Side-chain replacements in a minibinder against a Bacillaceae HIT domain-containing protein

The site on this HIT domain-containing protein from Bacillaceae poses a problem of mixed chemistry. Nonpolar side chains lie among acidic and hydroxyl-bearing ones on a helix, beside a loop and a strand, so a binder must cover greasy surface without stranding polar groups. All structures here are computed, and every statement about binding is a prediction from a modeled interface, not a measurement.

Target sequence: MKNCLICQKHANESIPFIYEHSLLQVYHGPIQSNILGYLYVEPKRHVESWCELTGEELNAVSQTIKYISFLLTHYYKAERVYTVVISEQVRHFHIHLIPRYKDQNAKGLKLIEKATQQKNAANPLLTQKEIDDCTLFLHSRLASLEVKKNGCRQNVSV

Starting binder, 83 residues: DRELRRYLRLFRRFFRRHADFFREILRDPEVFDESFRFLRRLFRPVIEEYERELRARGERVTEEQVRRIFLDILRRLLRGFGV

Modelled complex:
Amino acid sequence: MKNCLICQKHANESIPFIYEHSLLQVYHGPIQSNILGYLYVEPKRHVESWCELTGEELNAVSQTIKYISFLLTHYYKAERVYTVVISEQVRHFHIHLIPRYKDQNAKGLKLIEKATQQKNAANPLLTQKEIDDCTLFLHSRLASLEVKKNGCRQNVSV
Amino acid sequence: DRELRRYLRLFRRFFRRHADFFREILRDPEVFDESFRFLRRLFRPVIEEYERELRARGERVTEEQVRRIFLDILRRLLRGFGV
């Protein structure tokens, strides 16, 4: 959809993503939220709600969230990974993945509000270098998993 | 050359921390194919510089040339880390 900011972002070759599946893309959230591993999971097709997802889209989204939540919990030591869908101002359906770390003062709805409004304070501030390192780590794990799945399905022979 | 060395210093930490992934890219064309758009965007300044050099010589920039250039850059980086 031409007037959708998320559709425009997906078409922009200059905007880095963490991971691309045929049906979705994953991006790191804004640096101003000061939460390393705050991610957006975004279907490529312009849909505006869960009920508009195809079965394939739903499976891709849910499997991606499951694996990312595992990576954030076990490698980044998130104590929780909040999964939030609002899509009110930007109608294109997208999922916020918000890790909560032990040393953050806010949690639950308070953290979600501060993160999604880009008003979460941190000391020290999140750096672009930390984001780039996280995106490369997450990409490497997601890309390797996707190749393994396709090889297992497509190239399994006797 | 001077610009390539500047970009290599900029990304040195990332290659060192993620050497296993970059080795996998060199060994497995399917991992490279899955990662190519990501890598092209991550290393866009280096890739765009090579694209400009090809165009300045009157050559058409092809995906195959960009892929070969990226793999060559990656091999140079991994040799610099003793791999």

The binder meets the target with its first two helices. Each mutant is built on and compared with the reference, the best design so far, which is initially the starting binder. Replaced residues are always the binder's.

(1) F21H and F38R replace two aromatic residues. Phe21, in helix 1, packs against target Leu136, His139 and Ser140, while Phe38, in helix 2, covers target Phe17, Ile18, Thr135, Leu136 and His139. The mutant comes out behind in the prediction and has no reliable placement. Polar or charged groups probably suit this largely nonpolar patch poorly, although the two effects cannot be separated.

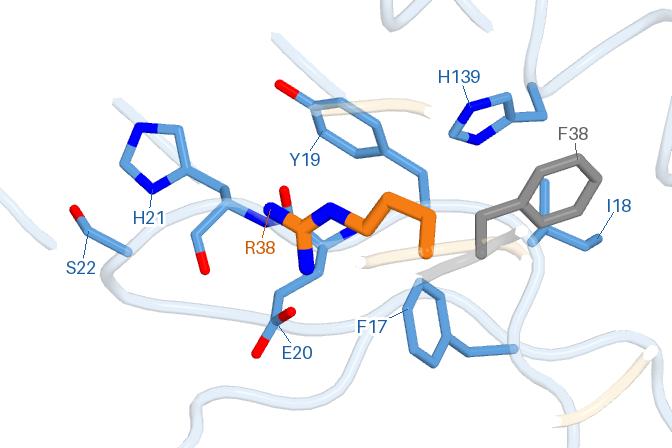
F38R, overlaid on the earlier design's pose, near target Phe17, Ile18 and His139, with the old side chain gray, the new one orange and target residues blue. Throughout, dashed lines are the polar contacts of just the one model drawn; the text follows the consensus of the predictions, so the two can differ.

(2) R41H replaces a helix 2 arginine that hydrogen-bonds to the backbone of target Glu13 and Ile15 and lies against Glu13, Pro16 and Phe17. The prediction is essentially unchanged, and the reference stays. His41 touches only target Pro16, and binder Arg44 loses its packing on target Ser14. The arginine's hydrogen bonds therefore appear dispensable.

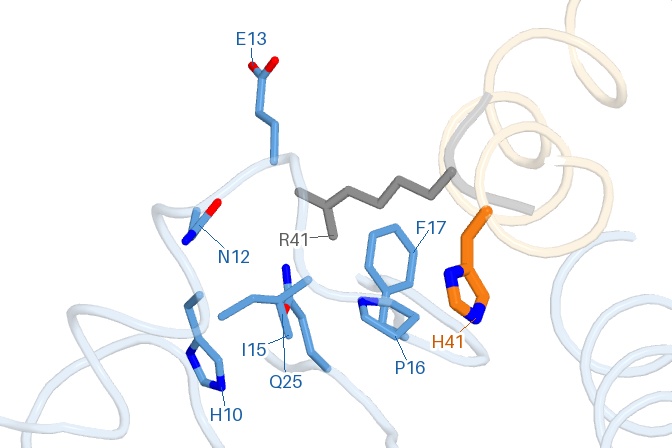
R41H beside target Glu13, Ile15, Pro16 and Phe17.

(3) R41Q puts glutamine in place of the same loop-contacting arginine. This mutant is predicted to bind worse, and its position on the target is uncertain. Lost charge alone is an unlikely cause, since the mostly neutral histidine is tolerated. A flat group, whether guanidinium or imidazole, may rest better on target Pro16 than a small amide does.

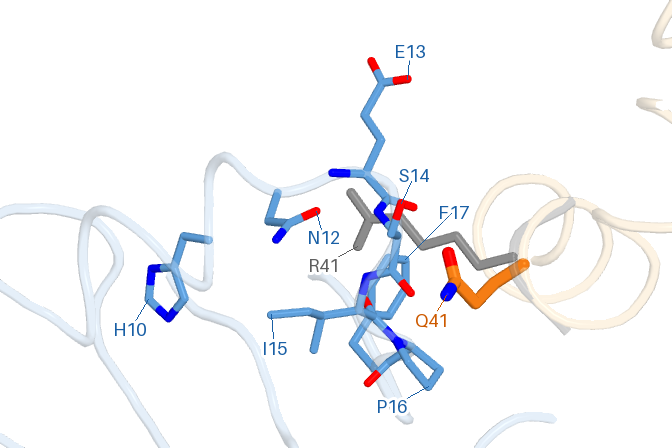
R41Q, overlaid on the earlier design's pose, with target residues Asn12 to Phe17.

(4) V31L enlarges a helix 2 residue whose only contact is target Val147. The predicted effect is strongly positive, and the mutant becomes the reference. Leu31 reaches target Ala143 as well as Val147, while a few packing contacts elsewhere lapse. The longer side chain probably buries more of this nonpolar stretch, and leucine also favors a helix more than the β-branched valine does.

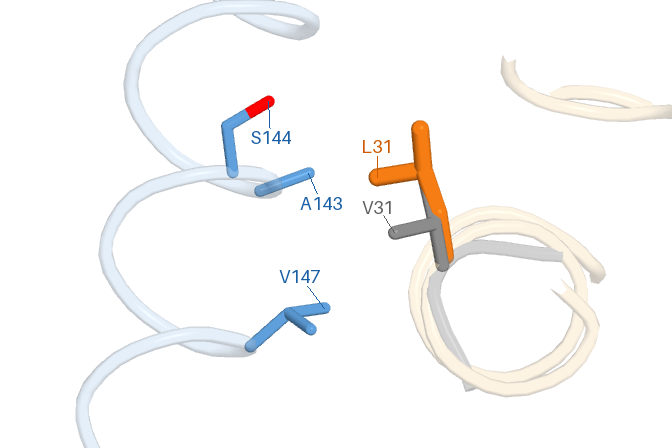
V31L facing target Ala143, Ser144 and Val147.

(5) R17Y and E34P alter both contacting helices. Arg17 forms a salt bridge with target Asp133 and lies near the like charge of Lys129; Glu34 packs on target Ala143, Glu146 and Val147, close to the Glu146 carboxylate. The pair is computed to be highly unfavorable, with no dependable bound structure. Tyrosine cannot keep the salt bridge and proline is likely to distort helix 2, so either could be responsible.

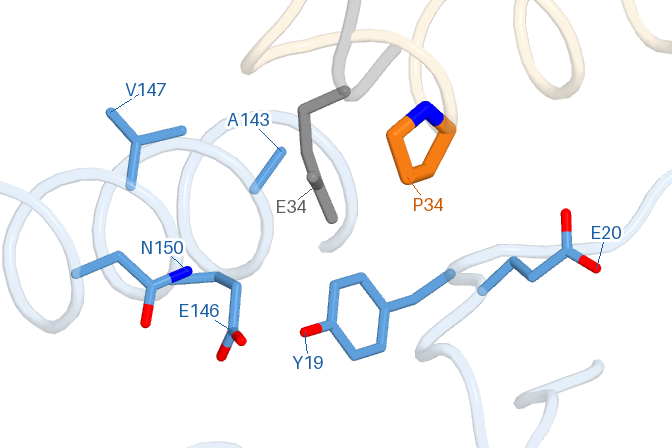
E34P with target Tyr19, Ala143, Glu146 and Val147.

(6) F38T shrinks the residue covering target Phe17, Thr135, Leu136 and His139, and R60E reverses a loop charge that has no stable target contact. The mutant is inferior by the score. Thr38 retains only target Phe17 and His139, while binder Leu42 gains contacts with target Asp132 and Leu136. The cost could come from reduced packing, from an effect of Glu60 on the binder itself, or from both.

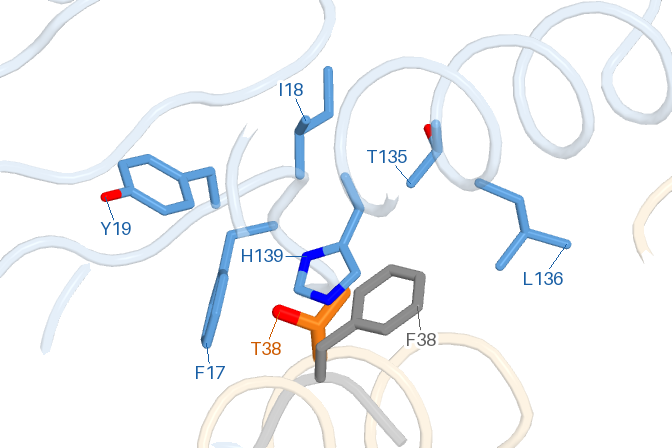
F38T among target Phe17, Thr135, Leu136 and His139.

(7) F22E and E34S replace a helix 1 phenylalanine resting on target Leu136 and the glutamate lying along target Ala143, Glu146 and Val147. The mutant falls far behind in the prediction and finds no convincing pose. A carboxylate beside leucine would be costly to shield from water, and serine is probably too short to supply the glutamate's packing.

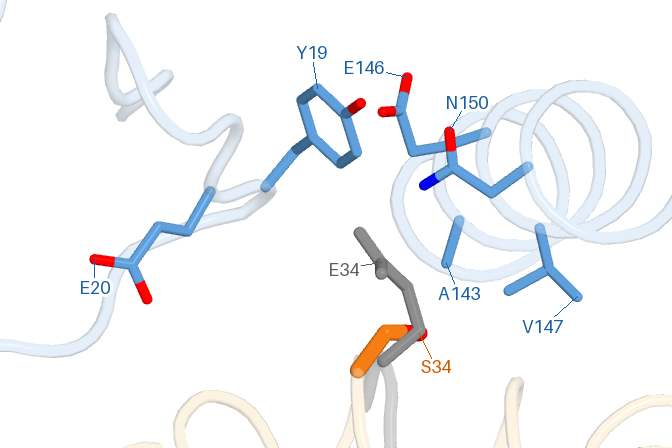
E34S near target Ala143, Glu146 and Val147.

(8) F14L changes a helix 1 residue that touches target Asp132 and Leu136, and L74I changes a helix 3 residue away from the interface. The mutant comes out ahead in the prediction, and both replacements enter the reference. Leu14 keeps both contacts and adds target Asp133, while binder His18 regains target Phe137. The smaller side chain may let helix 1 settle more closely, but Ile74 could also contribute through the fold.

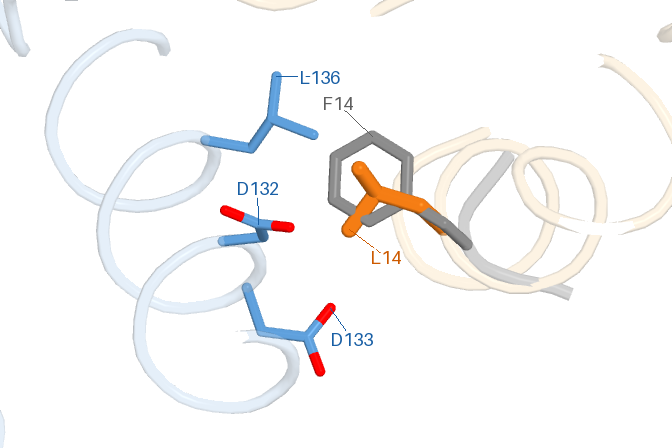
F14L against target Asp132, Asp133 and Leu136.

(9) E34K and F38R place positive charges one turn apart on helix 2. Glu34 lies along target Ala143, Glu146 and Val147, and Phe38 spans the patch from target Phe17 and Ile18 to Leu136 and His139. Predicted binding is much worse, and the model cannot place the binder with confidence. As in mutant 1, partly burying an arginine at 38 is a plausible penalty, though Lys34 may share the blame.

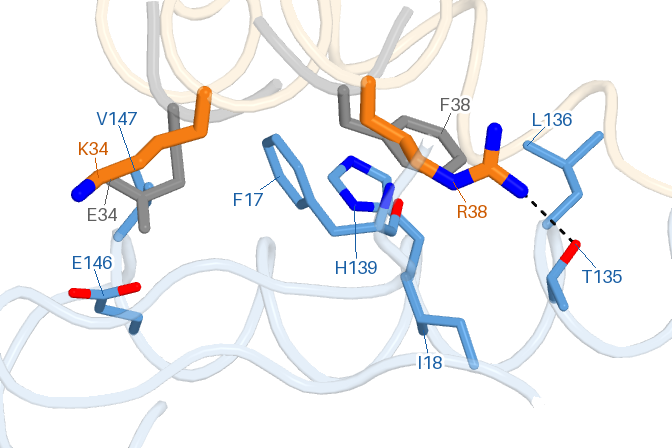
F38R and E34K with target Phe17, Ile18, Leu136, His139 and Glu146.

(10) H18F and S35H replace two hydrogen-bonding residues. His18 bonds to target Asp133 and packs on Leu136 and Phe137; Ser35 bonds to and packs on target His139. The predicted effect is strongly negative, and no well-defined complex emerges. Phenylalanine offers the aspartate no donor, and histidine may be too bulky for the serine's space.

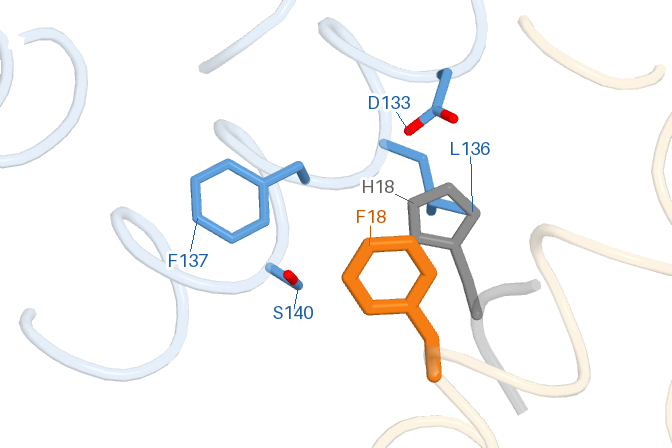
H18F near target Asp133, Leu136, Phe137 and Ser140.

(11) F38T now appears alone, removing the ring that covers target Phe17, Ile18, Thr135, Leu136 and His139. The mutant is about level by the score, so Phe38 is kept. Thr38 still touches target Phe17, Ile18 and His139, and binder Leu42 picks up target Asp132. The ring is apparently not essential here. This casts suspicion on R60E in mutant 6, although the reference has since changed.

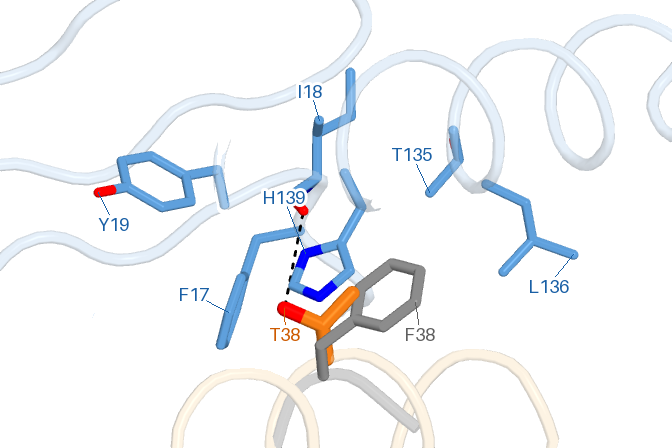
F38T with target Phe17, Ile18, Leu136 and His139.

(12) E34G removes the side chain lying along target Ala143, Glu146 and Val147, and F38Y adds a hydroxyl to the ring over target Phe17 and Leu136. The combination is computed to be very unfavorable. Tyr38 keeps most of the ring's packing and hydrogen-bonds to target Thr135 and the Leu136 backbone, whereas Gly34 only grazes target His139. Lost packing and a looser helix make glycine the likelier cause, though burying the hydroxyl may also carry a cost.

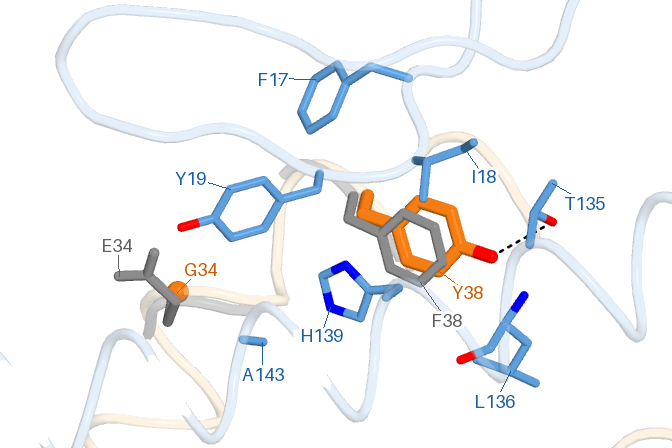
F38Y and E34G with target Phe17, Thr135, Leu136, His139 and Ala143.

(13) L31R and E34K replace neighbors that both pack on target Ala143 and Val147, with Glu34 also touching target Glu146. The mutant is far inferior by the score. Arg31 hydrogen-bonds to target Ser144 and the Ser140 backbone, and Lys34 forms a salt bridge with target Glu146. However, both leave Ala143 and Val147, and binder Glu30 also loses Val147. The new polar links apparently fail to repay the lost nonpolar contact.

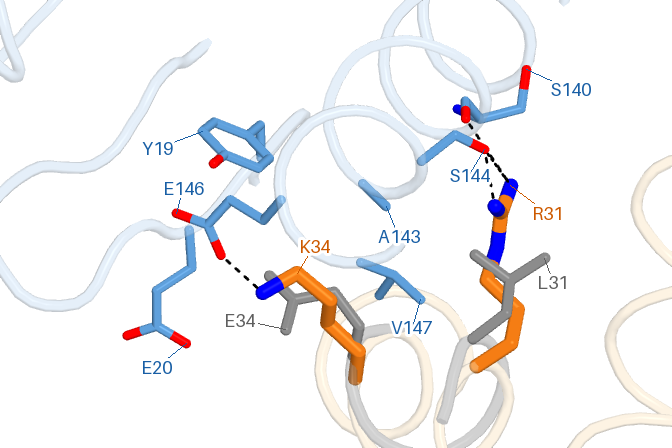
E34K and L31R facing target Ser140, Ala143, Ser144, Glu146 and Val147.

(14) E30M replaces a helix 2 glutamate that packs on target Val147. The mutant is predicted to bind worse. Met30 makes the same contact and gains no other, so the contacts do not explain the loss.

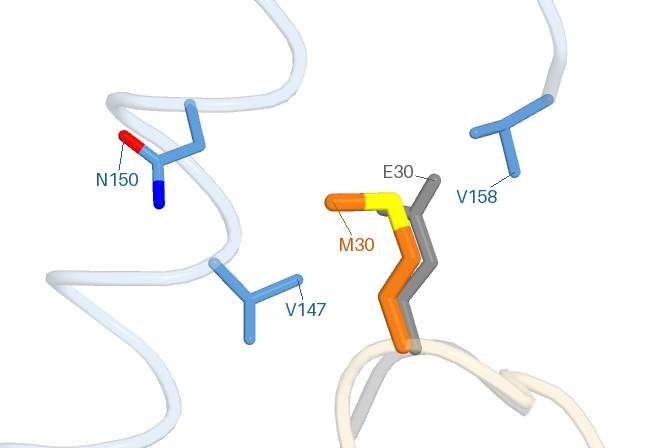
E30M beside target Val147, Asn150 and Val158.

(15) D1G changes the first residue, which has no lasting target contact, and L31M changes the leucine on target Ala143 and Val147. The mutant is superior by the score and becomes the reference. Met31 keeps target Ala143 and trades Val147 for Ser140 and Ser144, while binder Phe15 gains target Leu136. The flexible, uncharged methionine probably fits closely along the target helix, but its effect is not isolated from that of Gly1.

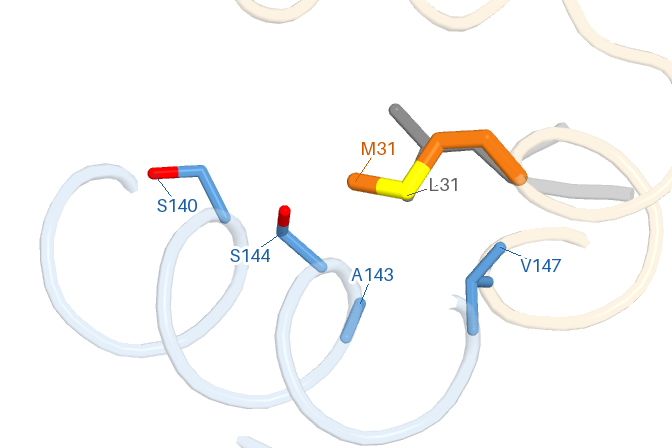
L31M along target Ser140, Ala143, Ser144 and Val147.

(16) F38T again removes the ring spanning target Phe17 to His139, this time with G80A at a helix 3 position outside the interface. The predicted effect is negative. Thr38 keeps the same three contacts as in mutant 11. Binder Phe22 and Leu42 take over target Leu136 from Phe15 and Phe21, and Glu34 loses a hydrogen bond to target Tyr19. Since F38T alone was neutral earlier, Ala80 or the changed background may account for the decline.

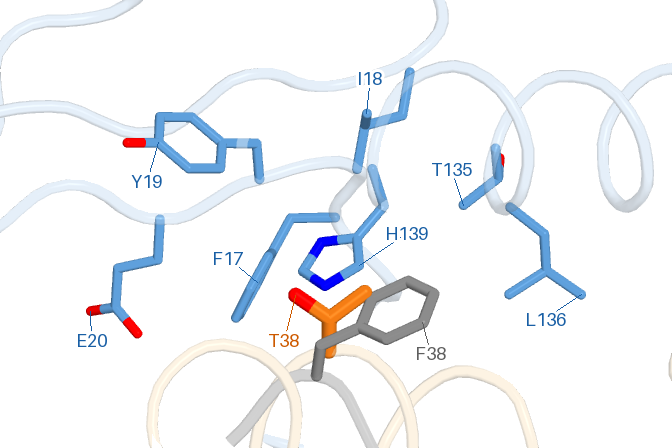
F38T near target Phe17, Ile18, Tyr19, Leu136 and His139.

The best design overall is mutant 15, which carries D1G, F14L, V31M and L74I. It has a confidently modeled interface and is predicted to bind far better than the starting binder.

Final sequence: GRELRRYLRLFRRLFRRHADFFREILRDPEMFDESFRFLRRLFRPVIEEYERELRARGERVTEEQVRRIFLDIIRRLLRGFGV

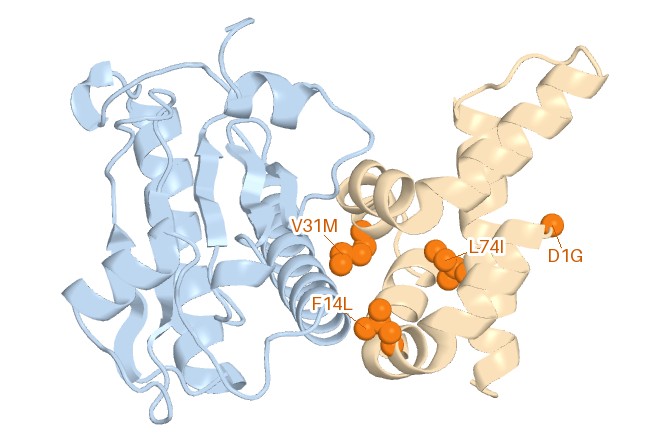
The final complex, with the target pale blue, the binder pale orange and side chains that differ from the start shown as orange spheres.

The predictions favor nonpolar coverage of the target helix from Leu136 to Val147. The clearest gain is at binder position 31, where leucine, and probably methionine, suits the surface around target Ala143 better than valine. Binder Leu14, Phe15 and Phe21 surround target Leu136, and Phe38 links it to target Phe17 and Ile18. Threonine can stand in at 38 in one background, but offers no gain.

Around this core, the favored design keeps binder Arg17 and His18 on target Asp133, a small Ser35 on target His139, and Arg37 paired with target Glu20. Arginine or histidine is preferred to glutamine at 41, and glutamate to methionine at 30. Glu34 is also worth keeping despite the nearby target Glu146: every mutant lacking it falls far behind in the prediction, though each carries a second replacement. With the same caution, the predictions discourage new charges at 22, 31 and 38, proline or glycine within helix 2, and trading nonpolar packing for extra hydrogen bonds or salt bridges.